# A minibinder and its contacts with a CdiI immunity domain

The starting design is a 63-residue, three-helix minibinder set against a CdiI immunity protein domain-containing protein from Actinomycetes. Its second helix supplies most of the interface, flanked by the first helix and the loop leading to the third.

Target sequence: MHKLAKLSDDERRRLVNDFIDDTFGGLDANPDLVDMMRSAMPNLPDDPEPDQVEAWVELAELTQDPDFRTAVRRMAEYQADERARGDTTGLHHDLTETVRRQINDALTAGVAPASAEAEVIVDAITARYAQVFSRADDTDLRRWLLTRLEIANDPRAERYLHLLAVINGWPVAPSLTPVFAWFIESLRAGLKP

Starting binder: MKKELKLIAKELKKIMKEQKNKNTKGPFIFYYLQQIFFNFDFGFDEGETLDDVVKELEKLIKQ

Modelled complex:
């Protein structure tokens, strides 16, 4: 049995809290985000299923991986920098669902990200971002979006959330990784000189 | 925030039914953290807490 699988509840919480502390330490981070992360503790039941134990071991290993810690720290630093610039808004469920739905439809229909069809889709999406963030719908907006998506597009970050859901018995939402990949590729294609 | 919470409640209700989940807090945390990867910018209204938002979502899910 893996040593991590034998940890007590207190030891598991300490590991994850140490990870969260490392992620946000010294940053003027969004307190709501930090609160959400701390509220998402793995809570392994007393008689766990084998897949829950396996998920915990993978989660613990992931949070101790220095390369992953560096990637997550970079995400946190980017967010703190954007907040400091006053680039803040509330939850954007309607925007997020519109983007997810349009790109998933494109993926299902086999629309290539560098195609003319993709250009029409991305034009509509960037217009919506321009409206929501009160910005001009221009090349600078597209570069801003690309930077955000490229920083956020780490499959290990989504894997972390997936493993938490398995451990805690939470519903698993569909992956956004294919959506990010398509959107990034399409933005890159449109920005090439 | 009120319009966004109504939309979120609709999606959470669907997800919770599909997976027979009765807990609102966990699915909201998962959904909200997933949003970080799209938007990096979010927050609750001044003076509002996670518990306040979860309580409102629970009301919206129950109708």
């Amino acid at each position: 049995m893996h040593k991590l699988a034998k940890l007590s509840d207190d030891e598991r919480r300490r590991l994850v809290n140490d990870f969260i502390d490392d992620t946000f330490g010294g940053l003027d981070a969004n307190p709501d985000l930090v609160d959400m992360m701390r509220s998402a503790m793995p809570n392994l039941p007393d008689d766990p299923e084998p897949d829950q134990v396996e998920a915990w071991v993978e989660l613990a290993e992931l949070t101790q991986d220095p390369d992953f810690r560096t990637a997550v720290r970079r995400m946190a630093e980017y967010q703190a920098d954007e907040r400091a610039r006053g680039d803040t808004t509330g939850l954007h469920h309607d925007l997020t669902e519109t983007v997810r739905r349009q790109i998933n439809d494109a993926l299902t229909a086999g629309v290539a990200p560098a195609s003319a069809e993709a250009e029409v889709i991305v034009d509509a999406i960037t217009a919506r971002y321009a409206q929501v963030f009160s910005r001009a719908d221009d090349t600078d907006l597209r570069r801003w979006l690309l930077t955000r998506l490229e920083i956020a597009n780490d499959p290990r970050a989504e894997r972390y959330l997936h493993l938490l859901a398995v451990i805690n018995g939470w519903p698993v939402a569909p992956s956004l990784t294919p959506v990010f990949a398509w959107f990034i590729e399409s933005l890159r294609a449109g920005l090439k000189p | 925030m009120k319009k966004e919470l109504k939309l979120i409640a609709k999606e959470l209700k669907k997800i919770m039914k599909e997976q027979k989940n009765k807990n609102t807090k966990g699915p909201f945390i998962f959904y909200y953290l997933q949003q970080i990867f799209f938007n990096f910018d979010f927050g609750f209204d001044e003076g509002e807490t996670l518990d306040d938002v979860v309580k409102e979502l629970e009301k919206l899910i129950k109708q």

All structures and binding effects here are inferred by computation, not observed in experiments. Each round tests a substitution on the baseline, the best design so far. Residues belong to the binder unless marked as the target's.

## The loop and the start of helix 2

What is the verdict on D41I?

Prediction: Detrimental. Loop residue Asp41 rests against target Thr88 and Thr89, whereas the isoleucine variant cannot be placed reliably. A branched hydrophobic side chain may suit this polar stretch poorly.

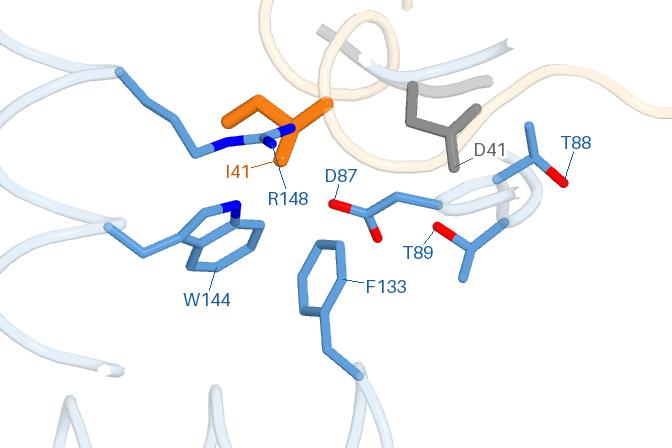
D41I overlaid on the baseline pose near target Thr88 and Thr89, with the old side chain gray, the new one orange and target residues blue. These views use one predicted model apiece and draw its polar contacts as dashes; a bond that most other predictions lack is treated as absent in the text.

Does G26Y give better affinity than the baseline has?

Prediction: No, poorer affinity. Gly26 in helix 2 only grazes target Trp170, and tyrosine leaves the binding mode uncertain. There may be too little room for a ring.

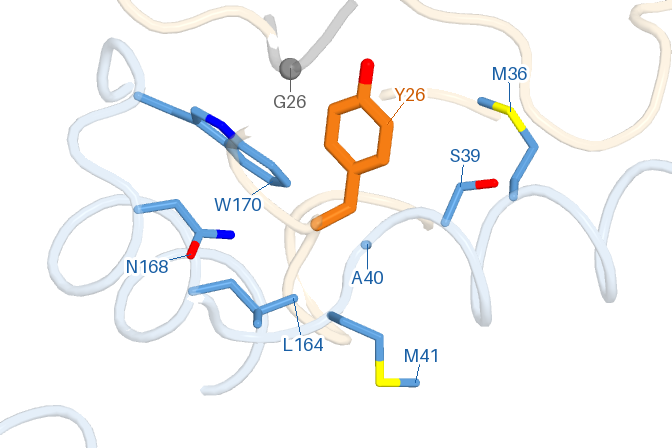
G26Y overlaid on the baseline pose near target Ala40, Asn168 and Trp170.

## Helix 1

Would ordering L7S give me a better binder?

Prediction: No, an equivalent one. Leu7 brushes target His93 and Asp94; serine sits against the histidine and hydrogen-bonds to the aspartate. That bond may merely replace one with water.

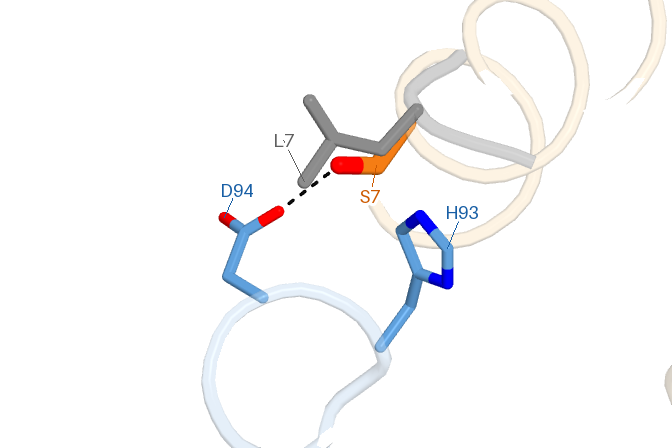
L7S beside target His93 and Asp94.

Is L7H worth synthesizing for tighter binding?

Prediction: Probably not; binding looks unchanged. Histidine trades leucine's glancing contacts for hydrogen bonds to target Glu97 and Arg101. The position appears tolerant, and Leu7 stays.

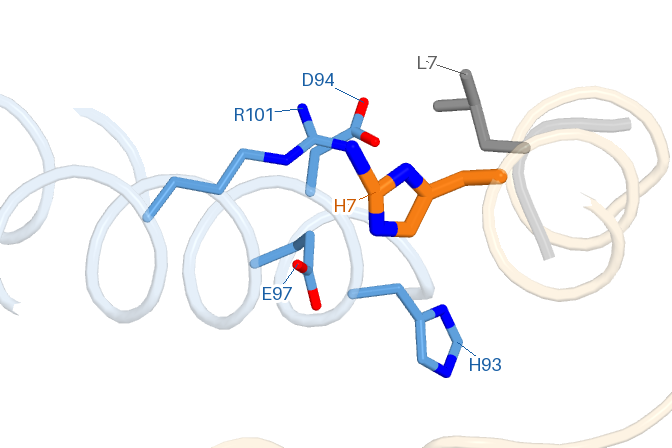
L7H beside target Glu97 and Arg101.

Does E11W weaken or strengthen binding?

Prediction: It weakens binding. Glu11 lies near target Glu97, another negative charge. Tryptophan removes that pairing but yields no dependable pose, perhaps because a bulky ring suits this polar site poorly.

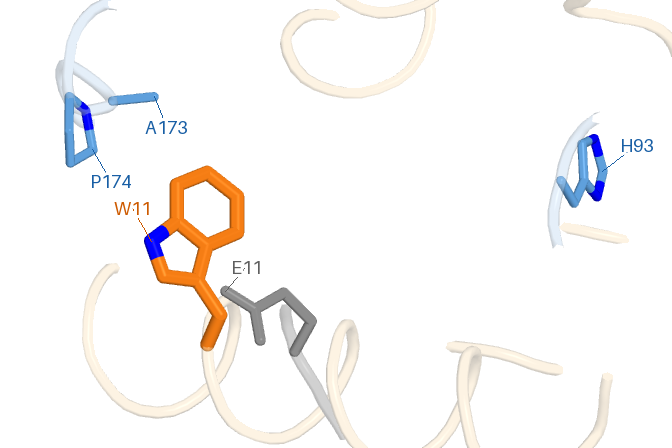
E11W near target His93, Ala173 and Pro174.

How does E11T compare with the baseline?

Prediction: It probably underperforms. Threonine also removes the charge near target Glu97 and leaves the pose uncertain, so bulk cannot explain both results. Glutamate may support helix 1, but the contacts do not settle this.

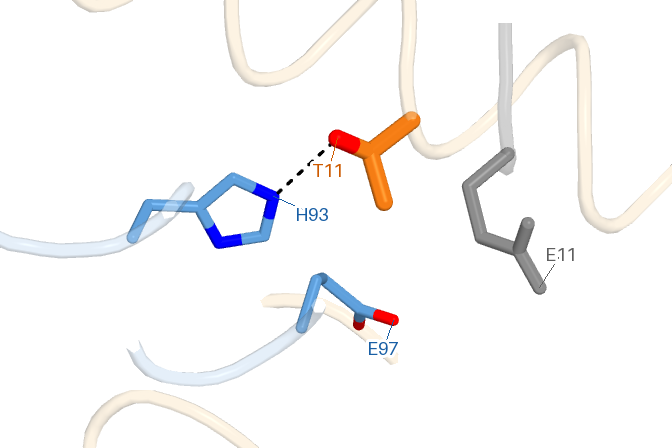
E11T near target His93 and Glu97.

## Aromatic residues of helix 2 and the following loop

What is the verdict on F44R?

Prediction: Detrimental. Loop residue Phe44 lies against target Asp32 and hydrogen-bonds to it through the binder's backbone. Arginine offers a complementary charge, yet no convincing complex emerges, suggesting that the ring helps position the loop.

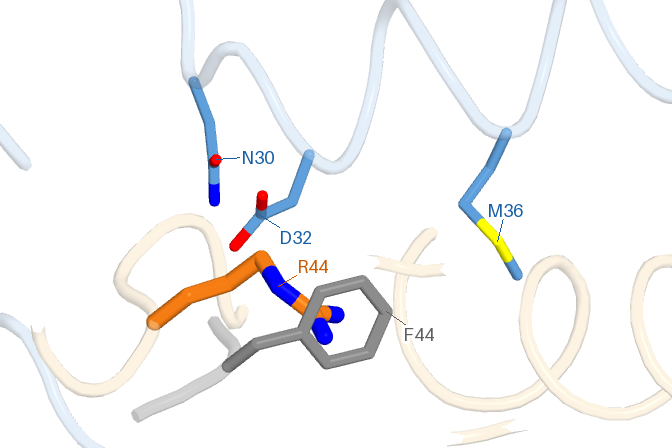
F44R overlaid on the baseline pose near target Asn30, Asp32 and Met36.

Does F38Y give better affinity than the baseline has?

Prediction: Yes, better affinity. Phe38 in helix 2 contacts target Thr96 and Phe180. Tyrosine nestles among target Ala152, Asn153, Leu176 and Phe180 and hydrogen-bonds to that asparagine, while binder Gln34 gains a hydrogen bond to target Glu158. A hydroxyl-bearing ring seems to suit this hydrophobic patch with a polar edge. F38Y joins the baseline.

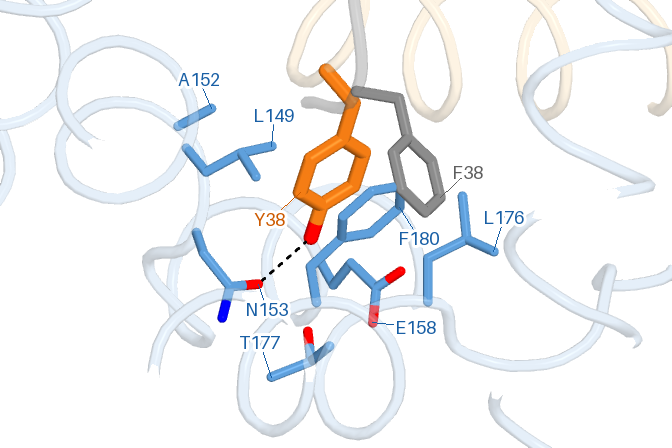
F38Y among target Ala152, Asn153, Leu176 and Phe180.

Would ordering Y32F give me a better binder?

Prediction: No, a far worse one. Tyr32 in helix 2 leans on target Leu33 and Met36, and without its hydroxyl the binder has no reliable placement. These packing contacts do not explain so large a loss.

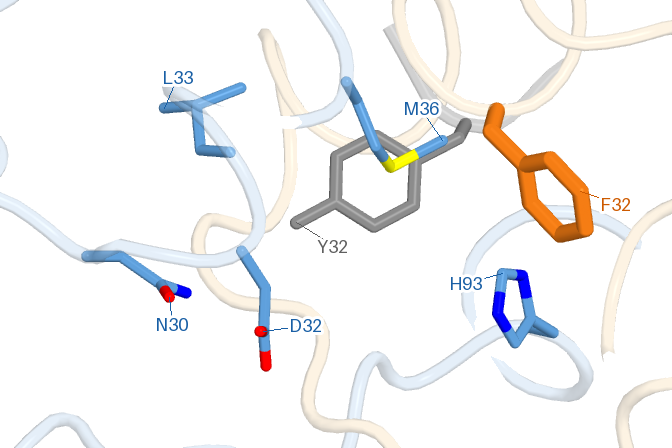
Y32F near target Leu33 and Met36.

Is F40L worth synthesizing for tighter binding?

Prediction: No, it probably binds worse. Loop residue Phe40 touches target Tyr78, Gln79, Arg148 and Ala152, while leucine meets target Thr96 and Phe180 instead. Hydrogen bonds from Tyr38 to target Asn153 and from Asn39 to target Thr96 disappear, as does Ile29's contact with target Trp170. The larger ring may keep the binder seated.

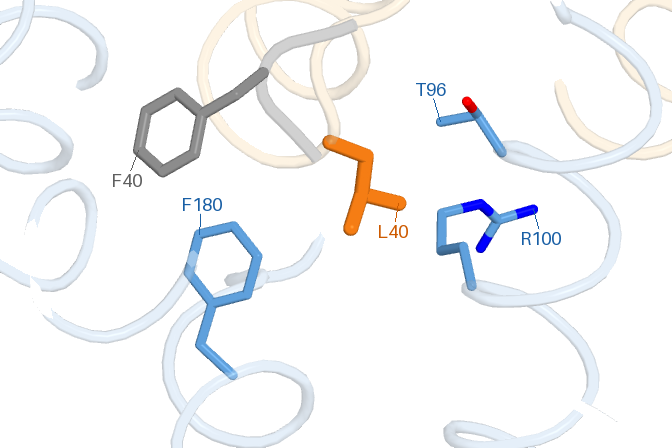
F40L near target Thr96 and Phe180, with the old binder overlaid on the new pose.

Does F30H weaken or strengthen binding?

Prediction: It weakens binding. Phe30 in helix 2 covers target Leu161, Ala165, Val172 and Ala173. Histidine retains only target Leu161 and Ala173, and Phe40 loses touch with target Ala152. This nonpolar surface probably prefers a nonpolar ring.

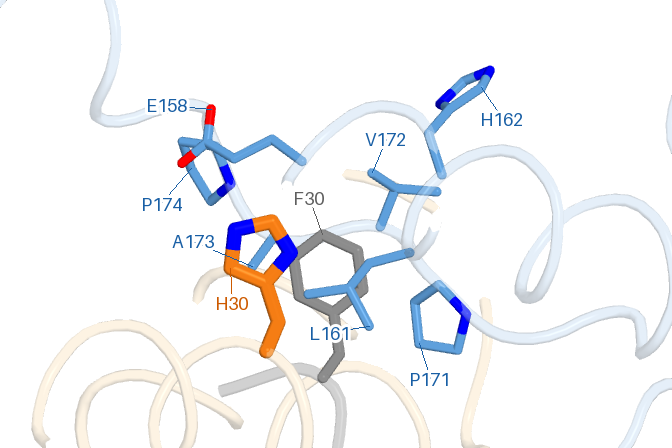
F30H near target Leu161, Val172 and Ala173.

How does F44H compare with the baseline?

Prediction: It probably underperforms by a wide margin. Phe44 now contacts target Met36 as well as Asp32, and histidine gives no trustworthy pose. Together with the arginine result, this suggests that hydrophobic character matters here.

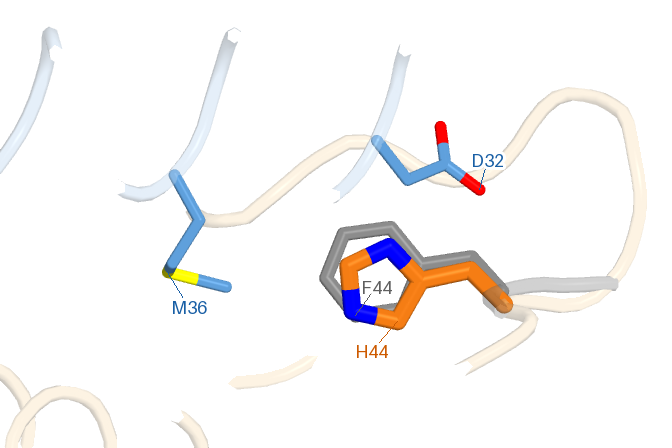
F44H beside target Asp32 and Met36.

## The connecting loops

What is the verdict on N21L?

Prediction: Detrimental. Both side chains touch target Pro171 from the first loop. With leucine, however, Phe30 loses contact with target Val172, and hydrogen bonds from Tyr31 to target His93 and from Gln34 to target Glu158 vanish. Asparagine may favor a turn that aligns helix 2.

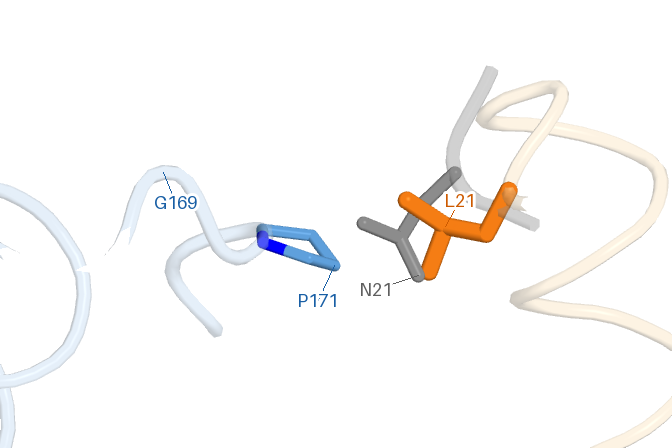
N21L beside target Gly169 and Pro171.

Does D41L give better affinity than the baseline has?

Prediction: No, much poorer affinity. Asp41 now forms backbone-to-backbone hydrogen bonds with target Thr89 and Gly90. Leucine, like isoleucine, leaves the complex uncertain, so aspartate may support the loop shape these bonds need.

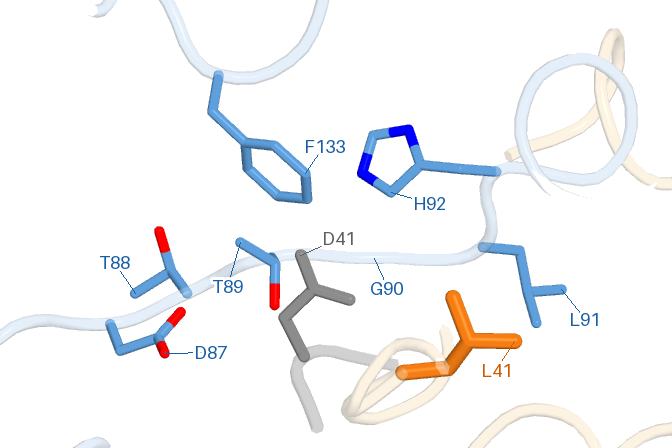
D41L near target Thr88, Thr89 and Gly90.

## Along helix 2

Would ordering I36A give me a better binder?

Prediction: Yes, a far better one. Ile36 rests against target Leu33, whereas Ala36 makes a backbone hydrogen bond to target Gln79. Although Phe40 loses contact with target Ala152, the smaller, helix-favoring residue may allow a closer fit. I36A is carried forward.

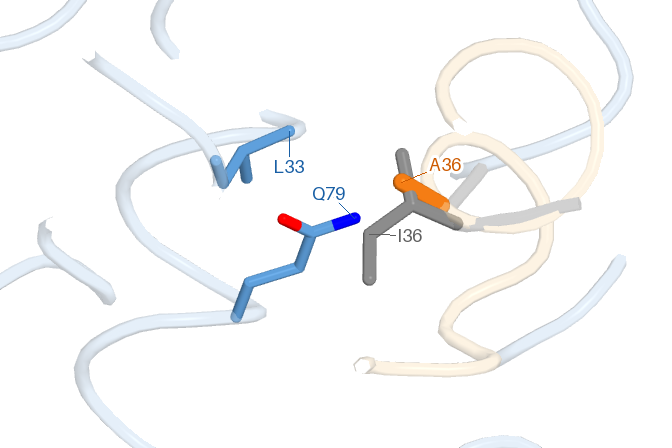
I36A near target Leu33 and Gln79.

On this baseline, is Y32F worth synthesizing for tighter binding?

Prediction: No, it probably binds worse. Tyrosine touches target Leu33 and Met36, while phenylalanine keeps only the methionine. Losses in two backgrounds suggest that the hydroxyl helps, perhaps by orienting the ring.

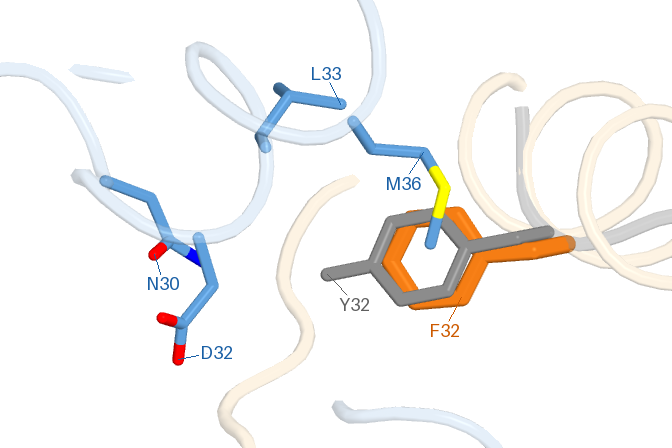
Y32F near target Asn30, Asp32, Leu33 and Met36.

Does P27A weaken or strengthen binding?

Prediction: It strengthens binding. Both residues touch target Pro171 from early in helix 2. Met16 gains contact with target Pro171 and Phe30 with target Trp170, while Ile29 parts from target Ser39 and Ala40, and Gln35 from target Leu91. These mixed changes offer no clear cause, though removing proline's rigid ring may let the helices settle. P27A is kept.

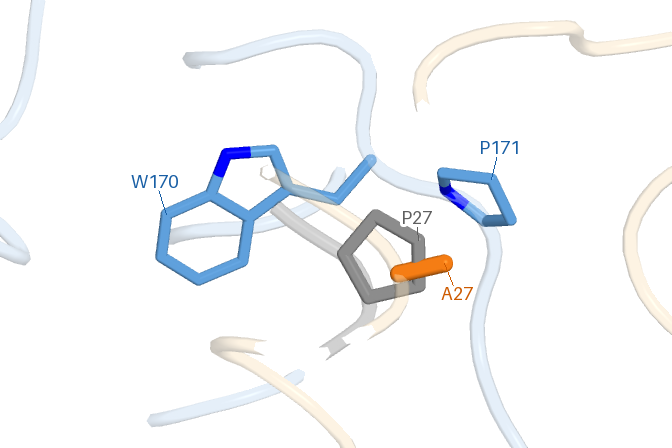
P27A beside target Trp170 and Pro171.

## The whole interface

The best design carries P27A+I36A+F38Y and is predicted to bind far better than the start, with a confidently modelled interface.

Final binder: MKKELKLIAKELKKIMKEQKNKNTKGAFIFYYLQQAFYNFDFGFDEGETLDDVVKELEKLIKQ

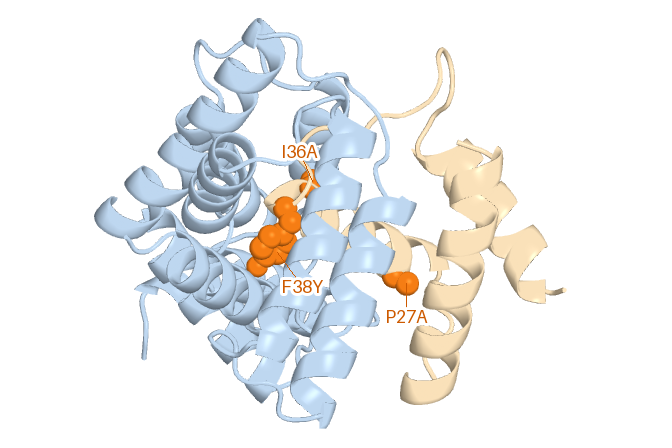
The final complex, with the target pale blue, the binder pale orange and the side chains of P27A+I36A+F38Y as orange spheres.

The predictions favor a hydrophobic face on helix 2, with Phe30, Leu33 and Phe37 around target Leu161 and Tyr32 against target Leu33 and Met36. Tyrosine is preferred to phenylalanine at binder positions 32 and 38, the latter hydrogen-bonding to target Asn153. Small alanines suit positions 27 and 36, while position 7 tolerates serine or histidine without gain.

In the loops, the predictions favor polar Asn21 and Asp41 alongside the nonpolar rings of Phe40 and Phe44. They argue against a bulky ring at position 26, aliphatic replacements at 21, 40 or 41, polar replacements at 30 or 44, and removing Glu11 merely because a like charge lies nearby.